Client: A tyrosine stands out among the leucines and valines at this site on my target, a VapC family toxin from a type II toxin-antitoxin system of Caldicellulosiruptor. My binder is an antibody Fv.

The target sequence is: MRKNNKKILKLIDANVILRFLLNDIAELNQIAKEIIKNNEVLILNEVVAEIVYVLEKVYKVERKNICNTLIKLFNHPNIFVQDLEMLTEAFKFYADKSIDFVDAILVAQNKCKGYTVYTFDKKLEKHLHS

The starting design is: VH: QVQLVQSGAEVKKPGSSVKVSCKSSGGDSDGPNISWVRQAPGQGLDWMGGILSKLNNAAYAQKFQGRVTISADIFSNTAYMELNSLTSEDTAVYFCARMVEYDGNYLFDVWGQGTTVTVSS VL: QSALTQPPAVSGTPGQRVTISCSGSDSKFGNVDFNWYQQFPGTAPKLLIYSNNKRPSVVPDRFSGSKSGTSASLAISGLQSEDEAEYYCAAGPGFPEETVFGGGTQLTVL

Here is the predicted structure of the unmutated complex.
């Protein structure tokens, strides 16, 4: 199922999404649920990266579970992302490889969109094609 | 109005395993976060571990690490605690509790009725 | 032994104010909130105080909590016979780090 920009979307930051995912009864978590229930929101790529970072480093969530959780999130009818195909590809590299998520986005942009990526990181170079 | 209902009492032999269920109902939230706390006869409360259910992220107290597995099925709103290699020292009442976060700290606001596990030879 | 120390027992008469102490042995308790749980015999614990001094709406205002450094205190004013129970302090982040419970305090009325 493909999501489209049908009207003006509202932006949402990482903390609101994280509160929604924690699914807690605290006031901020309930506010986060109401925001997503009542609004069509866009999660920017850099916000997705921050969410991944916090889930992995702060909450110690395994990469496979982070990917499954965020794929489910992106299927929510009120949640939109900039490029679902690219992000899905990035999740595959992030889950299966020893590279961080921002690097996985670069690999996905190279593979899905044909962008040339310049880097000094040898781990990243192994996944790139010119 | 969230209620936690646990599975019934168990009598087990040493060396076996027990799996206790904790079903949540009565609220509008799916997949509440759950902690497990046990209480041996005449003893205090002992935190075993917990799970952030939507994230499938479990954490365990050091003393139970390697013997306990905590899981959740968010579609049935049921959390599970499985304790392996039982000894008589594991005879206790096992509680599940909904854990909620306030300013980086978790508290247990709703508790199940408890499940008595008796380990006897 | 718990890293949170409570007296094993306290007693009082109806109408009195009693306090139950909870002393943390580790400096880490200075950076976490304390919660209190009440447990009647044969029943599950019940949340009594959270975030050091906050009270759920169903809990009478004669129950109060405080924190000082690594220690916490539960106060019960206007003591009533139905307050006879076991009381546990608890501290710690609770996830992914553990919650530490105190050893419990049996409150006897009369």
């Amino acid at each position: 199922m493909r999501k489209n920009n049908k009207k003006i979307l509202k932006l949402i930051d990482a903390n609101v999404i994280l509160r929604f995912l924690l699914n807690d009864i605290a006031e901020l978590n309930q506010i986060a649920k109401e925001i997503i229930k009542n609004n069509e929101v866009l999660i920017l790529n850099e916000v997705v990266a921050e969410i991944v970072y916090v889930l992995e480093k702060v909450y110690k969530v395994e990469r496979k579970n982070i990917c499954n959780t965020l794929i489910k999130l992106f299927n929510h009818p009120n949640i939109f992302v900039q490029d679902l195909e690219m992000l899905t590809e990035a999740f595959k590299f992030y889950a299966d490889k020893s590279i961080d998520f921002v690097d996985a986005i670069l690999v996905a942009q190279n593979k899905c969109k044909g962008y040339t990526v310049y880097t000094f990181d040898k781990k990243l170079e192994k996944h790139l094609h010119s | 109005q969230v209620q936690l209902v646990q599975s019934g009492a168990e009598v087990k032999k040493p060396g076996s395993s027990v799996k206790v269920s904790c079903k949540s109902s009565g609220g509008d939230s799916d997949g509440p976060n759950i902690s497990w706390v046990r209480q041996a006869p005449g003893q205090g409360l002992d935190w075993m571990g917990g799970i952030l259910s939507k994230l499938n992220n479990a954490a365990y107290a050091q003393k139970f690490q390697g013997r306990v597995t905590i899981s959740a099925d968010i579609f049935s709103n049921t959390a599970y605690m499985e304790l392996n290699s039982l000894t008589s020292e594991d005879t206790a009442v096992y509680f599940c509790a909904r854990m909620v976060e306030y300013d980086g700290n978790y508290l247990f606001d709703v508790w199940g009725q408890g499940t008595t596990v008796t380990v006897s030879s | 032994q718990s890293a949170l120390t409570q007296p094993p027992a306290v007693s009082g008469t109806p109408g009195q104010r009693v306090t139950i102490s909870c002393s943390g042995s580790d400096s880490k308790f200075g950076n976490v909130d304390f919660n209190w749980y009440q447990q009647f015999p044969g029943t599950a614990p019940k949340l009594l105080i959270y975030s050091n001094n906050k009270r759920p709406s169903v809990v009478p205002d004669r129950f109060s909590g405080s924190k000082s450094g690594t220690s916490a205190s539960l106060a019960i004013s206007g003591l009533q016979s139905e307050d006879e129970a076991e009381y546990y302090c608890a501290a710690g982040p609770g996830f992914p780090e553990e919650t530490v419970f105190g050893g419990g305090t049996q409150l006897t009325v009369l």

How do the two meet?

Consultant: Every structure and binding outcome here is a computer prediction, not a measurement. H: and L: mark the binder's heavy and light chains, and unprefixed residues are the target's. Numbering is sequential along each chain, with no antibody scheme.

Your tyrosine is Y59. H:L52 rests against it, while H:N57 hydrogen-bonds to its backbone and touches V61. Nearby, H:L55 meets the target's own L55 and T69, and H:N56 bonds to N65. The first heavy-chain loop makes hydrogen bonds with L22 and N23. The third lies against D24, with H:E101 also forming a salt bridge to R19.

Client: The starting design is our current lead, then. Take H:D30G, H:P32L and H:N56L together. H:D30 has a backbone hydrogen bond to N23, H:P32 grazes N23, and H:N56 has a backbone hydrogen bond to N65. What is your best estimate: does this mutant strengthen, weaken or preserve binding?

Consultant: It weakens it, by this estimate. No reliable bound arrangement emerges, so I cannot describe new contacts. Adding glycine and removing proline could loosen the loop, but no single change can be blamed.

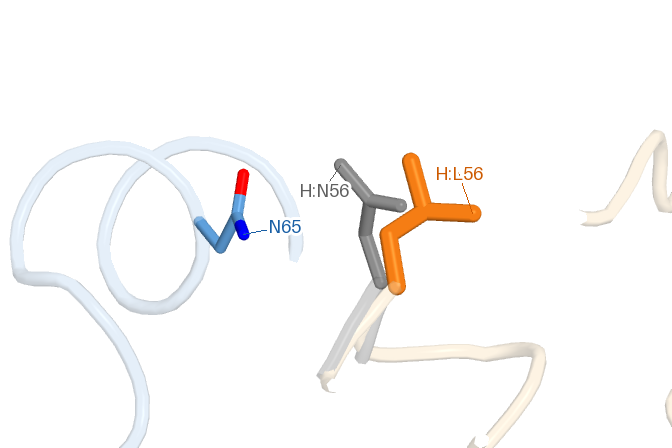
The H:N56L change beside N65, with the old side chain in gray, the new one in orange and the target in blue. Only one of the repeated predictions is pictured each time, with dashes for its possible hydrogen bonds; the discussion ignores those that don't recur across predictions.

Client: H:R98 has no lasting contact with the target. True or false: compared with the current lead, H:R98N alters binding very little.

Consultant: False; predicted binding deteriorates, and the binder's placement becomes uncertain. Target contacts don't explain that. An arginine at the base of the third heavy-chain loop may help hold that loop in shape.

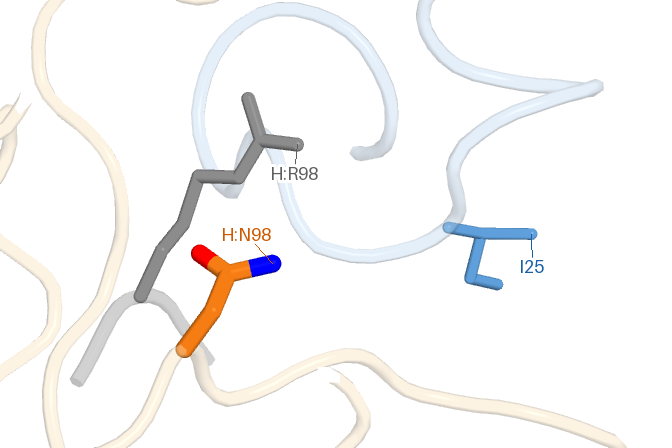
H:R98N, shown with target residue I25.

Client: H:L55, in the second heavy-chain loop, sits against the target's L55 and T69. True or false: H:L55M would favor binding.

Consultant: False; it is predicted to disfavor binding, with no dependable pose. Methionine is also hydrophobic, but it is unbranched and more flexible, so this patch may need leucine's shape as well as its greasiness.

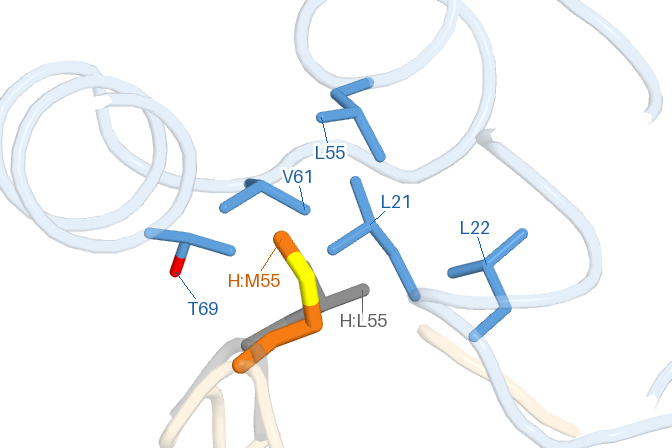
H:L55M among target residues L21, L22, L55, V61 and T69.

Client: H:Y106, in the third heavy-chain loop, only brushes D24 and Y59. Would you expect H:Y106L to strengthen, weaken or preserve binding?

Consultant: I would expect weaker binding. The modelled complex is too uncertain to read, and such faint original contacts explain little. Leucine may simply suit this part of the loop poorly.

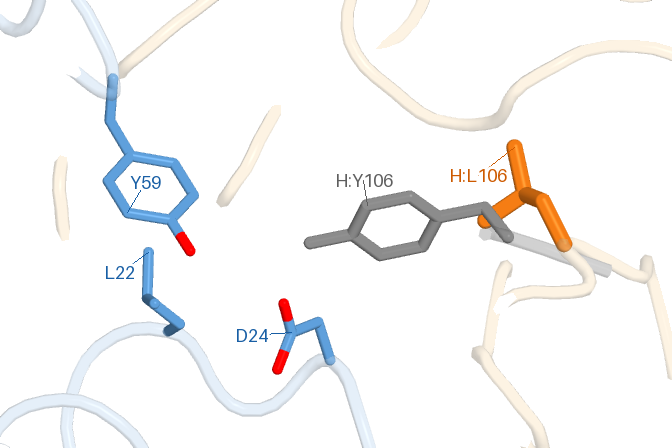
H:Y106L with target residues L22, D24 and Y59.

Client: H:L55F puts an aromatic ring where leucine meets the target's L55 and T69. True or false: binding hardly shifts.

Consultant: False; computed binding worsens, and the binder finds no convincing position. A broad, rigid ring plausibly fits badly in a space that suits leucine. Extra hydrophobic surface helps only where there is room for it.

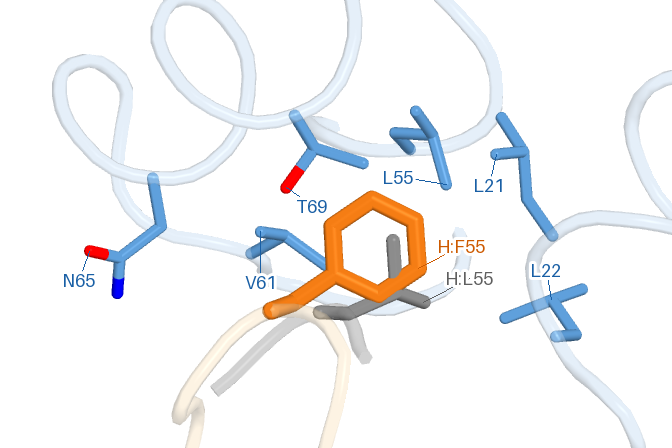
H:L55F among target residues L21, L22, L55, V61, N65 and T69.

Client: H:N33, in the first heavy-chain loop, hydrogen-bonds to the backbone of L22. True or false: H:N33L would improve on the current lead.

Consultant: False; the prediction is poorer binding, without a trustworthy structure. Leucine is close to asparagine in size, but its side chain cannot make hydrogen bonds, which probably leaves that piece of target backbone without a partner.

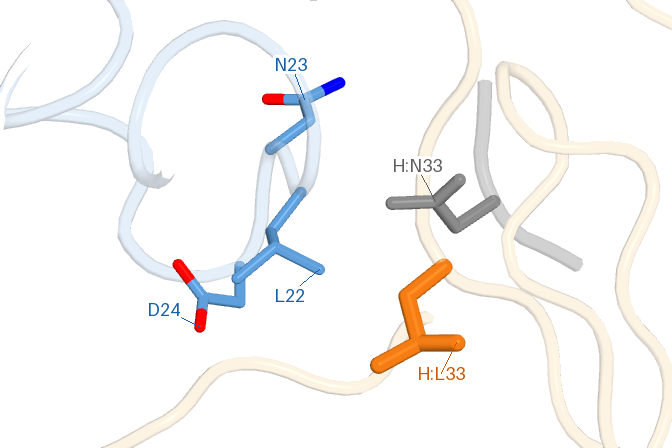
H:N33L beside target residues L22, N23 and D24.

Client: H:V100, in the third heavy-chain loop, leans on D24. What is your estimate for H:V100L: stronger, weaker or the same?

Consultant: Weaker, by this estimate, and its contacts cannot be assigned. Valine is shorter and branches right next to the backbone, so leucine might crowd the target or alter the loop's shape.

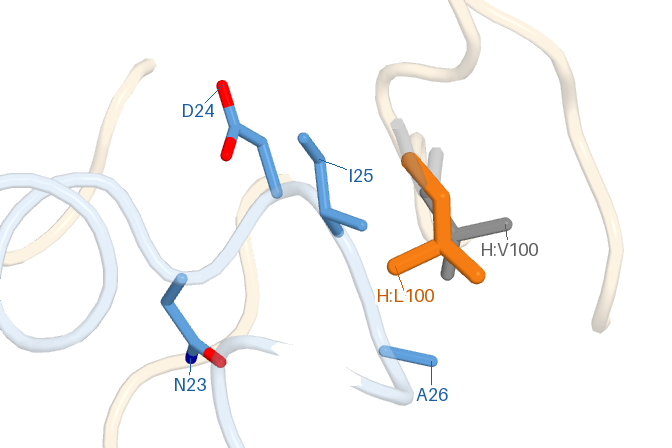
H:V100L with target residues N23, D24, I25 and A26.

Client: H:D109, at the far end of that loop, has no consistent target contact. True or false: H:D109S makes very little difference.

Consultant: False; modelled binding declines, and the pose is unclear. Again the interface offers no explanation. In many antibodies, an aspartate here pairs with the arginine at the loop's base, so I suspect a loss of internal support.

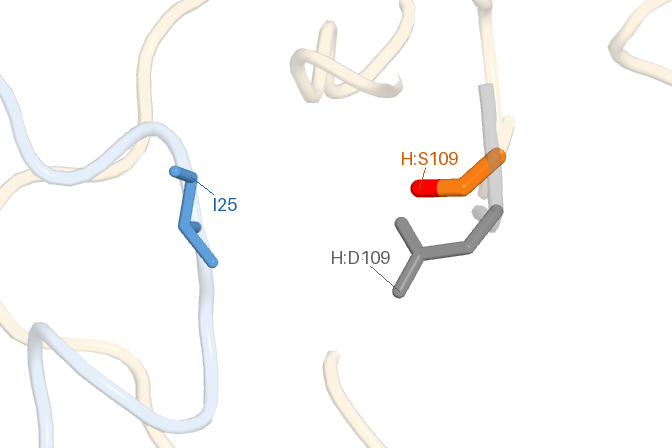
H:D109S, shown with target residue I25.

Client: Suppose H:D109S comes with H:D30L and H:R98Y. Of the original residues, only H:D30 holds the target, through its backbone bond to N23. True or false: this combination would favor binding.

Consultant: False; it is expected to disfavor binding, and gives no credible complex. H:D109S is already unfavorable alone, and its companions fail to rescue it. Their individual effects remain unknown.

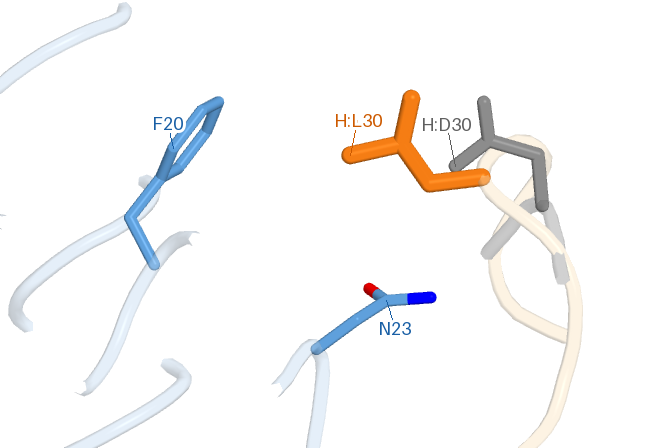
H:D30L laid onto the earlier design's pose, with target residues F20 and N23.

Client: H:L55E brings a charge to the leucine's spot against the target's L55 and T69. Does that strengthen, weaken or preserve binding?

Consultant: It weakens it, according to the prediction, which leaves the binding geometry unsettled. Glutamate would likely have to shed water to enter this largely nonpolar patch, with little to repay the cost.

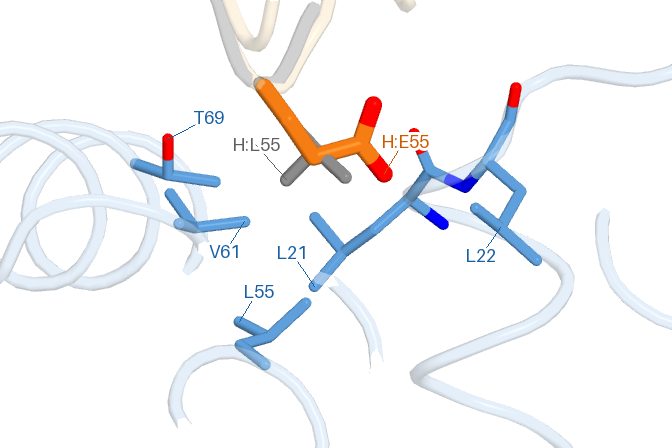
H:L55E laid onto the earlier design's pose, among target residues L21, L22, L55, V61 and T69.

Client: H:L55Q offers those same neighbors an uncharged amide. True or false: binding stays about where it is.

Consultant: False; predicted binding falls, again with no reliable placement. Charge alone therefore seems not to be the problem. Methionine, phenylalanine, glutamate and glutamine all trail leucine, which suggests a preference for a compact, branched, nonpolar side chain.

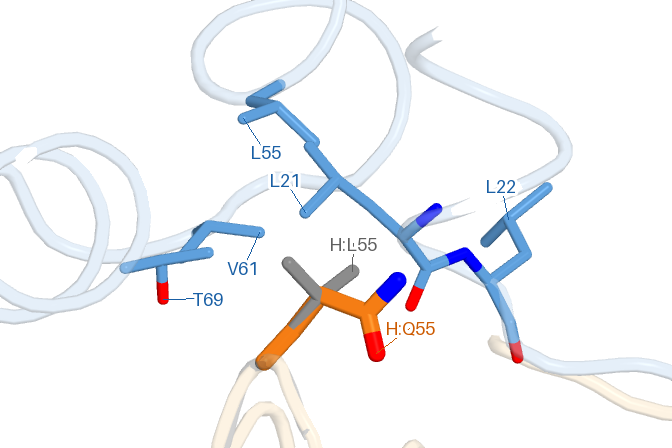
H:L55Q laid onto the earlier design's pose, among target residues L21, L22, L55, V61 and T69.

Client: H:R98S puts a small polar residue in place of the arginine that has no stable hold on the target. True or false: it would help binding.

Consultant: False; it is computed to hurt binding, and the complex is poorly defined. Both serine and asparagine fare worse than arginine, which fits a supporting role within the antibody without proving it. The starting design is still the current lead.

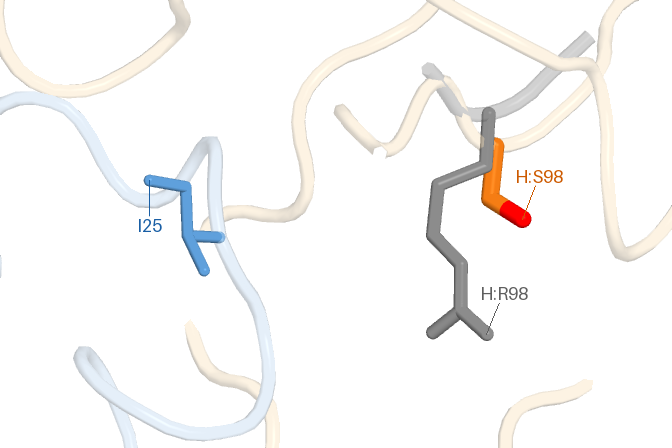
H:R98S, shown with target residue I25.

Client: L:F95, in the third light-chain loop, makes no persistent target contact. Could you estimate whether L:F95W strengthens, weakens or preserves binding?

Consultant: It strengthens it, by this estimate, and this mutant becomes the current lead. L:W95 lies against Y59 and hydrogen-bonds to its backbone, while H:L55 gains contact with L22. Tryptophan has a larger ring system than phenylalanine and an NH that can donate a hydrogen bond. That probably lets one side chain both reach the tyrosine and satisfy its backbone.

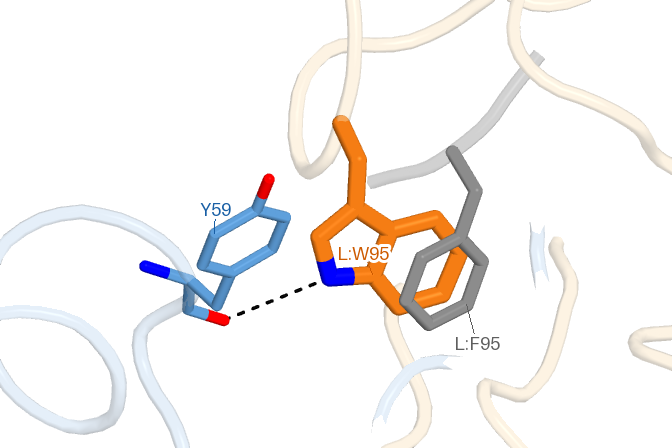
L:F95W beside target residue Y59.

Client: On that lead, consider H:N57G, L:W95F and L:P96F. H:N57 bonds to the Y59 backbone and touches V61, L:W95 has the Y59 contacts you describe, and L:P96 rests on K60. True or false: binding changes very little.

Consultant: False; predicted binding deteriorates sharply, with no believable pose, so the current lead stays. Going back to phenylalanine presumably gives up the tryptophan's benefit. Glycine also removes a bonding side chain, and losing proline may relax the light-chain loop, but I cannot divide the loss among them.

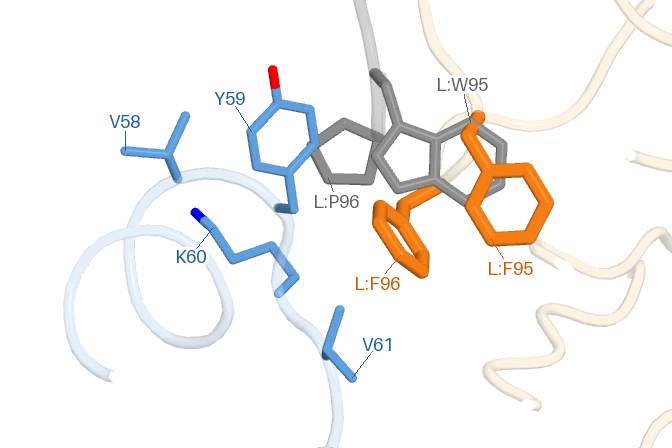
L:P96F and L:W95F with target residues V58, Y59, K60 and V61.

Client: H:N57Q lengthens the side chain that meets V61 and the Y59 backbone by one carbon. True or false: relative to the current lead, it would favor binding.

Consultant: True, and the predicted gain is large. H:Q57 gives up the Y59 bond, nestles against V61 and E62, and hydrogen-bonds to N65 and the backbone of E62. The extra reach seems to bring the amide to better partners. Elsewhere, H:K54 no longer sits close to the similarly charged K33, which may also help. The current lead now carries H:N57Q and L:F95W.

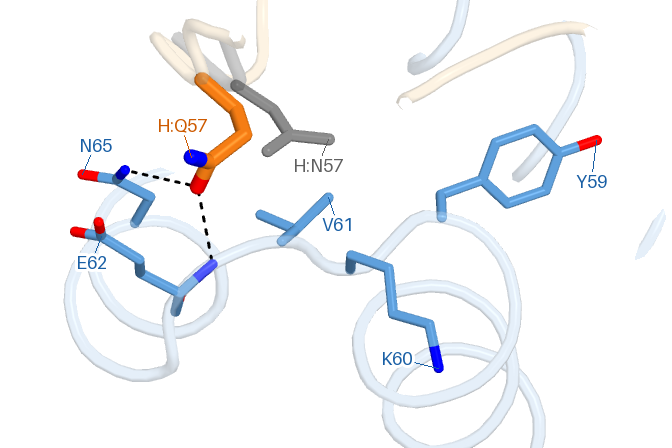
H:N57Q with target residues Y59, K60, V61, E62 and N65.

Client: In this lead, H:D28 and H:D30 both form salt bridges with K33, H:D30 keeps its backbone bond to N23, and L:P96 touches K60. Would H:D28F, H:D30N and L:P96I together strengthen, weaken or preserve binding?

Consultant: They weaken it greatly, by this estimate, so none is kept. H:F28 lies against A26, H:N30 retains the N23 bond and hydrogen-bonds to K33, and L:I96 still meets K60. However, both salt bridges are gone, and H:L55 loses touch with V61. A neutral hydrogen bond and a nonpolar contact are probably poor substitutes for charge pairing with a lysine, though the proline change could contribute too.

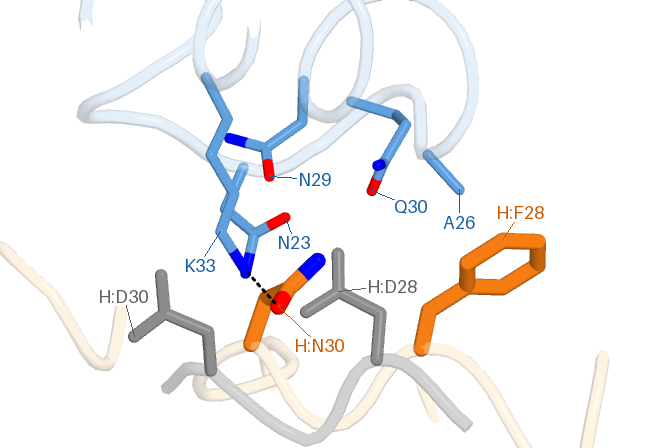
H:D30N and H:D28F with target residues N23, A26, N29, Q30 and K33.

Client: Consider H:E101A, H:Y106K and L:G30A. H:E101 shares a backbone-to-backbone hydrogen bond with D24 and presses against D24 and I25, putting two negative charges close together. H:Y106 now touches and hydrogen-bonds to D24, while L:G30, in the first light-chain loop, has no regular target contact. True or false: binding is much the same as for the current lead.

Consultant: False; predicted binding improves, and this mutant becomes the current lead. H:A101 keeps the backbone bond and the contact with D24, while neither H:K106 nor L:A30 steadily engages the target. Relief of repulsion at D24 is a plausible reason, and lysine may make the loop's overall charge more welcoming to that aspartate. Because the changes come together, none can take the credit alone.

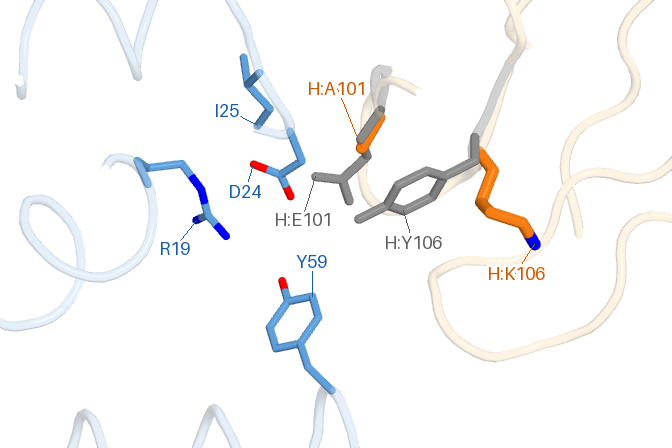
H:E101A and H:Y106K with target residues R19, D24, I25 and Y59.

Client: Which design comes out best overall?

Consultant: That one, with H:N57Q, H:E101A, H:Y106K, L:G30A and L:F95W. Its predicted binding is far better than the starting design's, and its interface is modelled with confidence.

Its sequence is: VH: QVQLVQSGAEVKKPGSSVKVSCKSSGGDSDGPNISWVRQAPGQGLDWMGGILSKLNQAAYAQKFQGRVTISADIFSNTAYMELNSLTSEDTAVYFCARMVAYDGNKLFDVWGQGTTVTVSS VL: QSALTQPPAVSGTPGQRVTISCSGSDSKFANVDFNWYQQFPGTAPKLLIYSNNKRPSVVPDRFSGSKSGTSASLAISGLQSEDEAEYYCAAGPGWPEETVFGGGTQLTVL

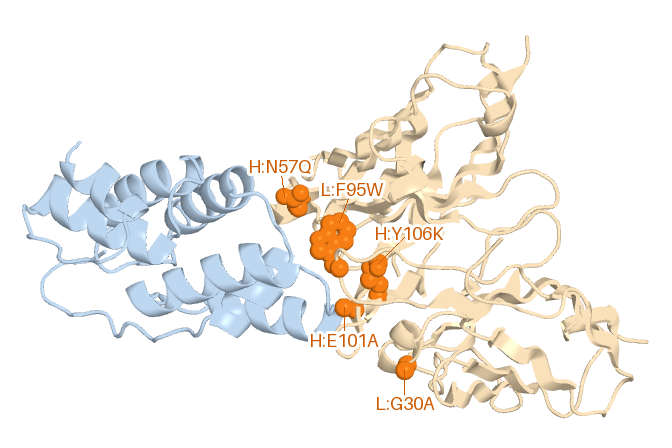
The whole final complex, with the target in pale blue, the binder in pale orange and the side chains that differ from the start as orange spheres.

Client: So what does this target want from a binder?

Consultant: The predictions favor leucine at H:55, set against the target's L21, L22, L55, V61 and T69. Beside it, they favor side chains that combine close packing with hydrogen bonding: tryptophan at L:95 for Y59, and glutamine at H:57 for V61, E62 and N65. L:P96 covers K60.

Target backbone also offers partners, with H:N33 bonding to that of L22 and N23, and H:K54 to that of F20. For charge, the predictions favor aspartates at H:28 and H:30 facing K33, and a small neutral residue at H:101 beside D24, although both lessons rest on combined changes.

They argue against flexible, aromatic or polar replacements for H:L55, against leucine at H:33, H:100 or H:106, and against stripping away the acids near K33. They also favor keeping H:R98 and H:D109, which have no lasting target contact but may support the loop that meets D24.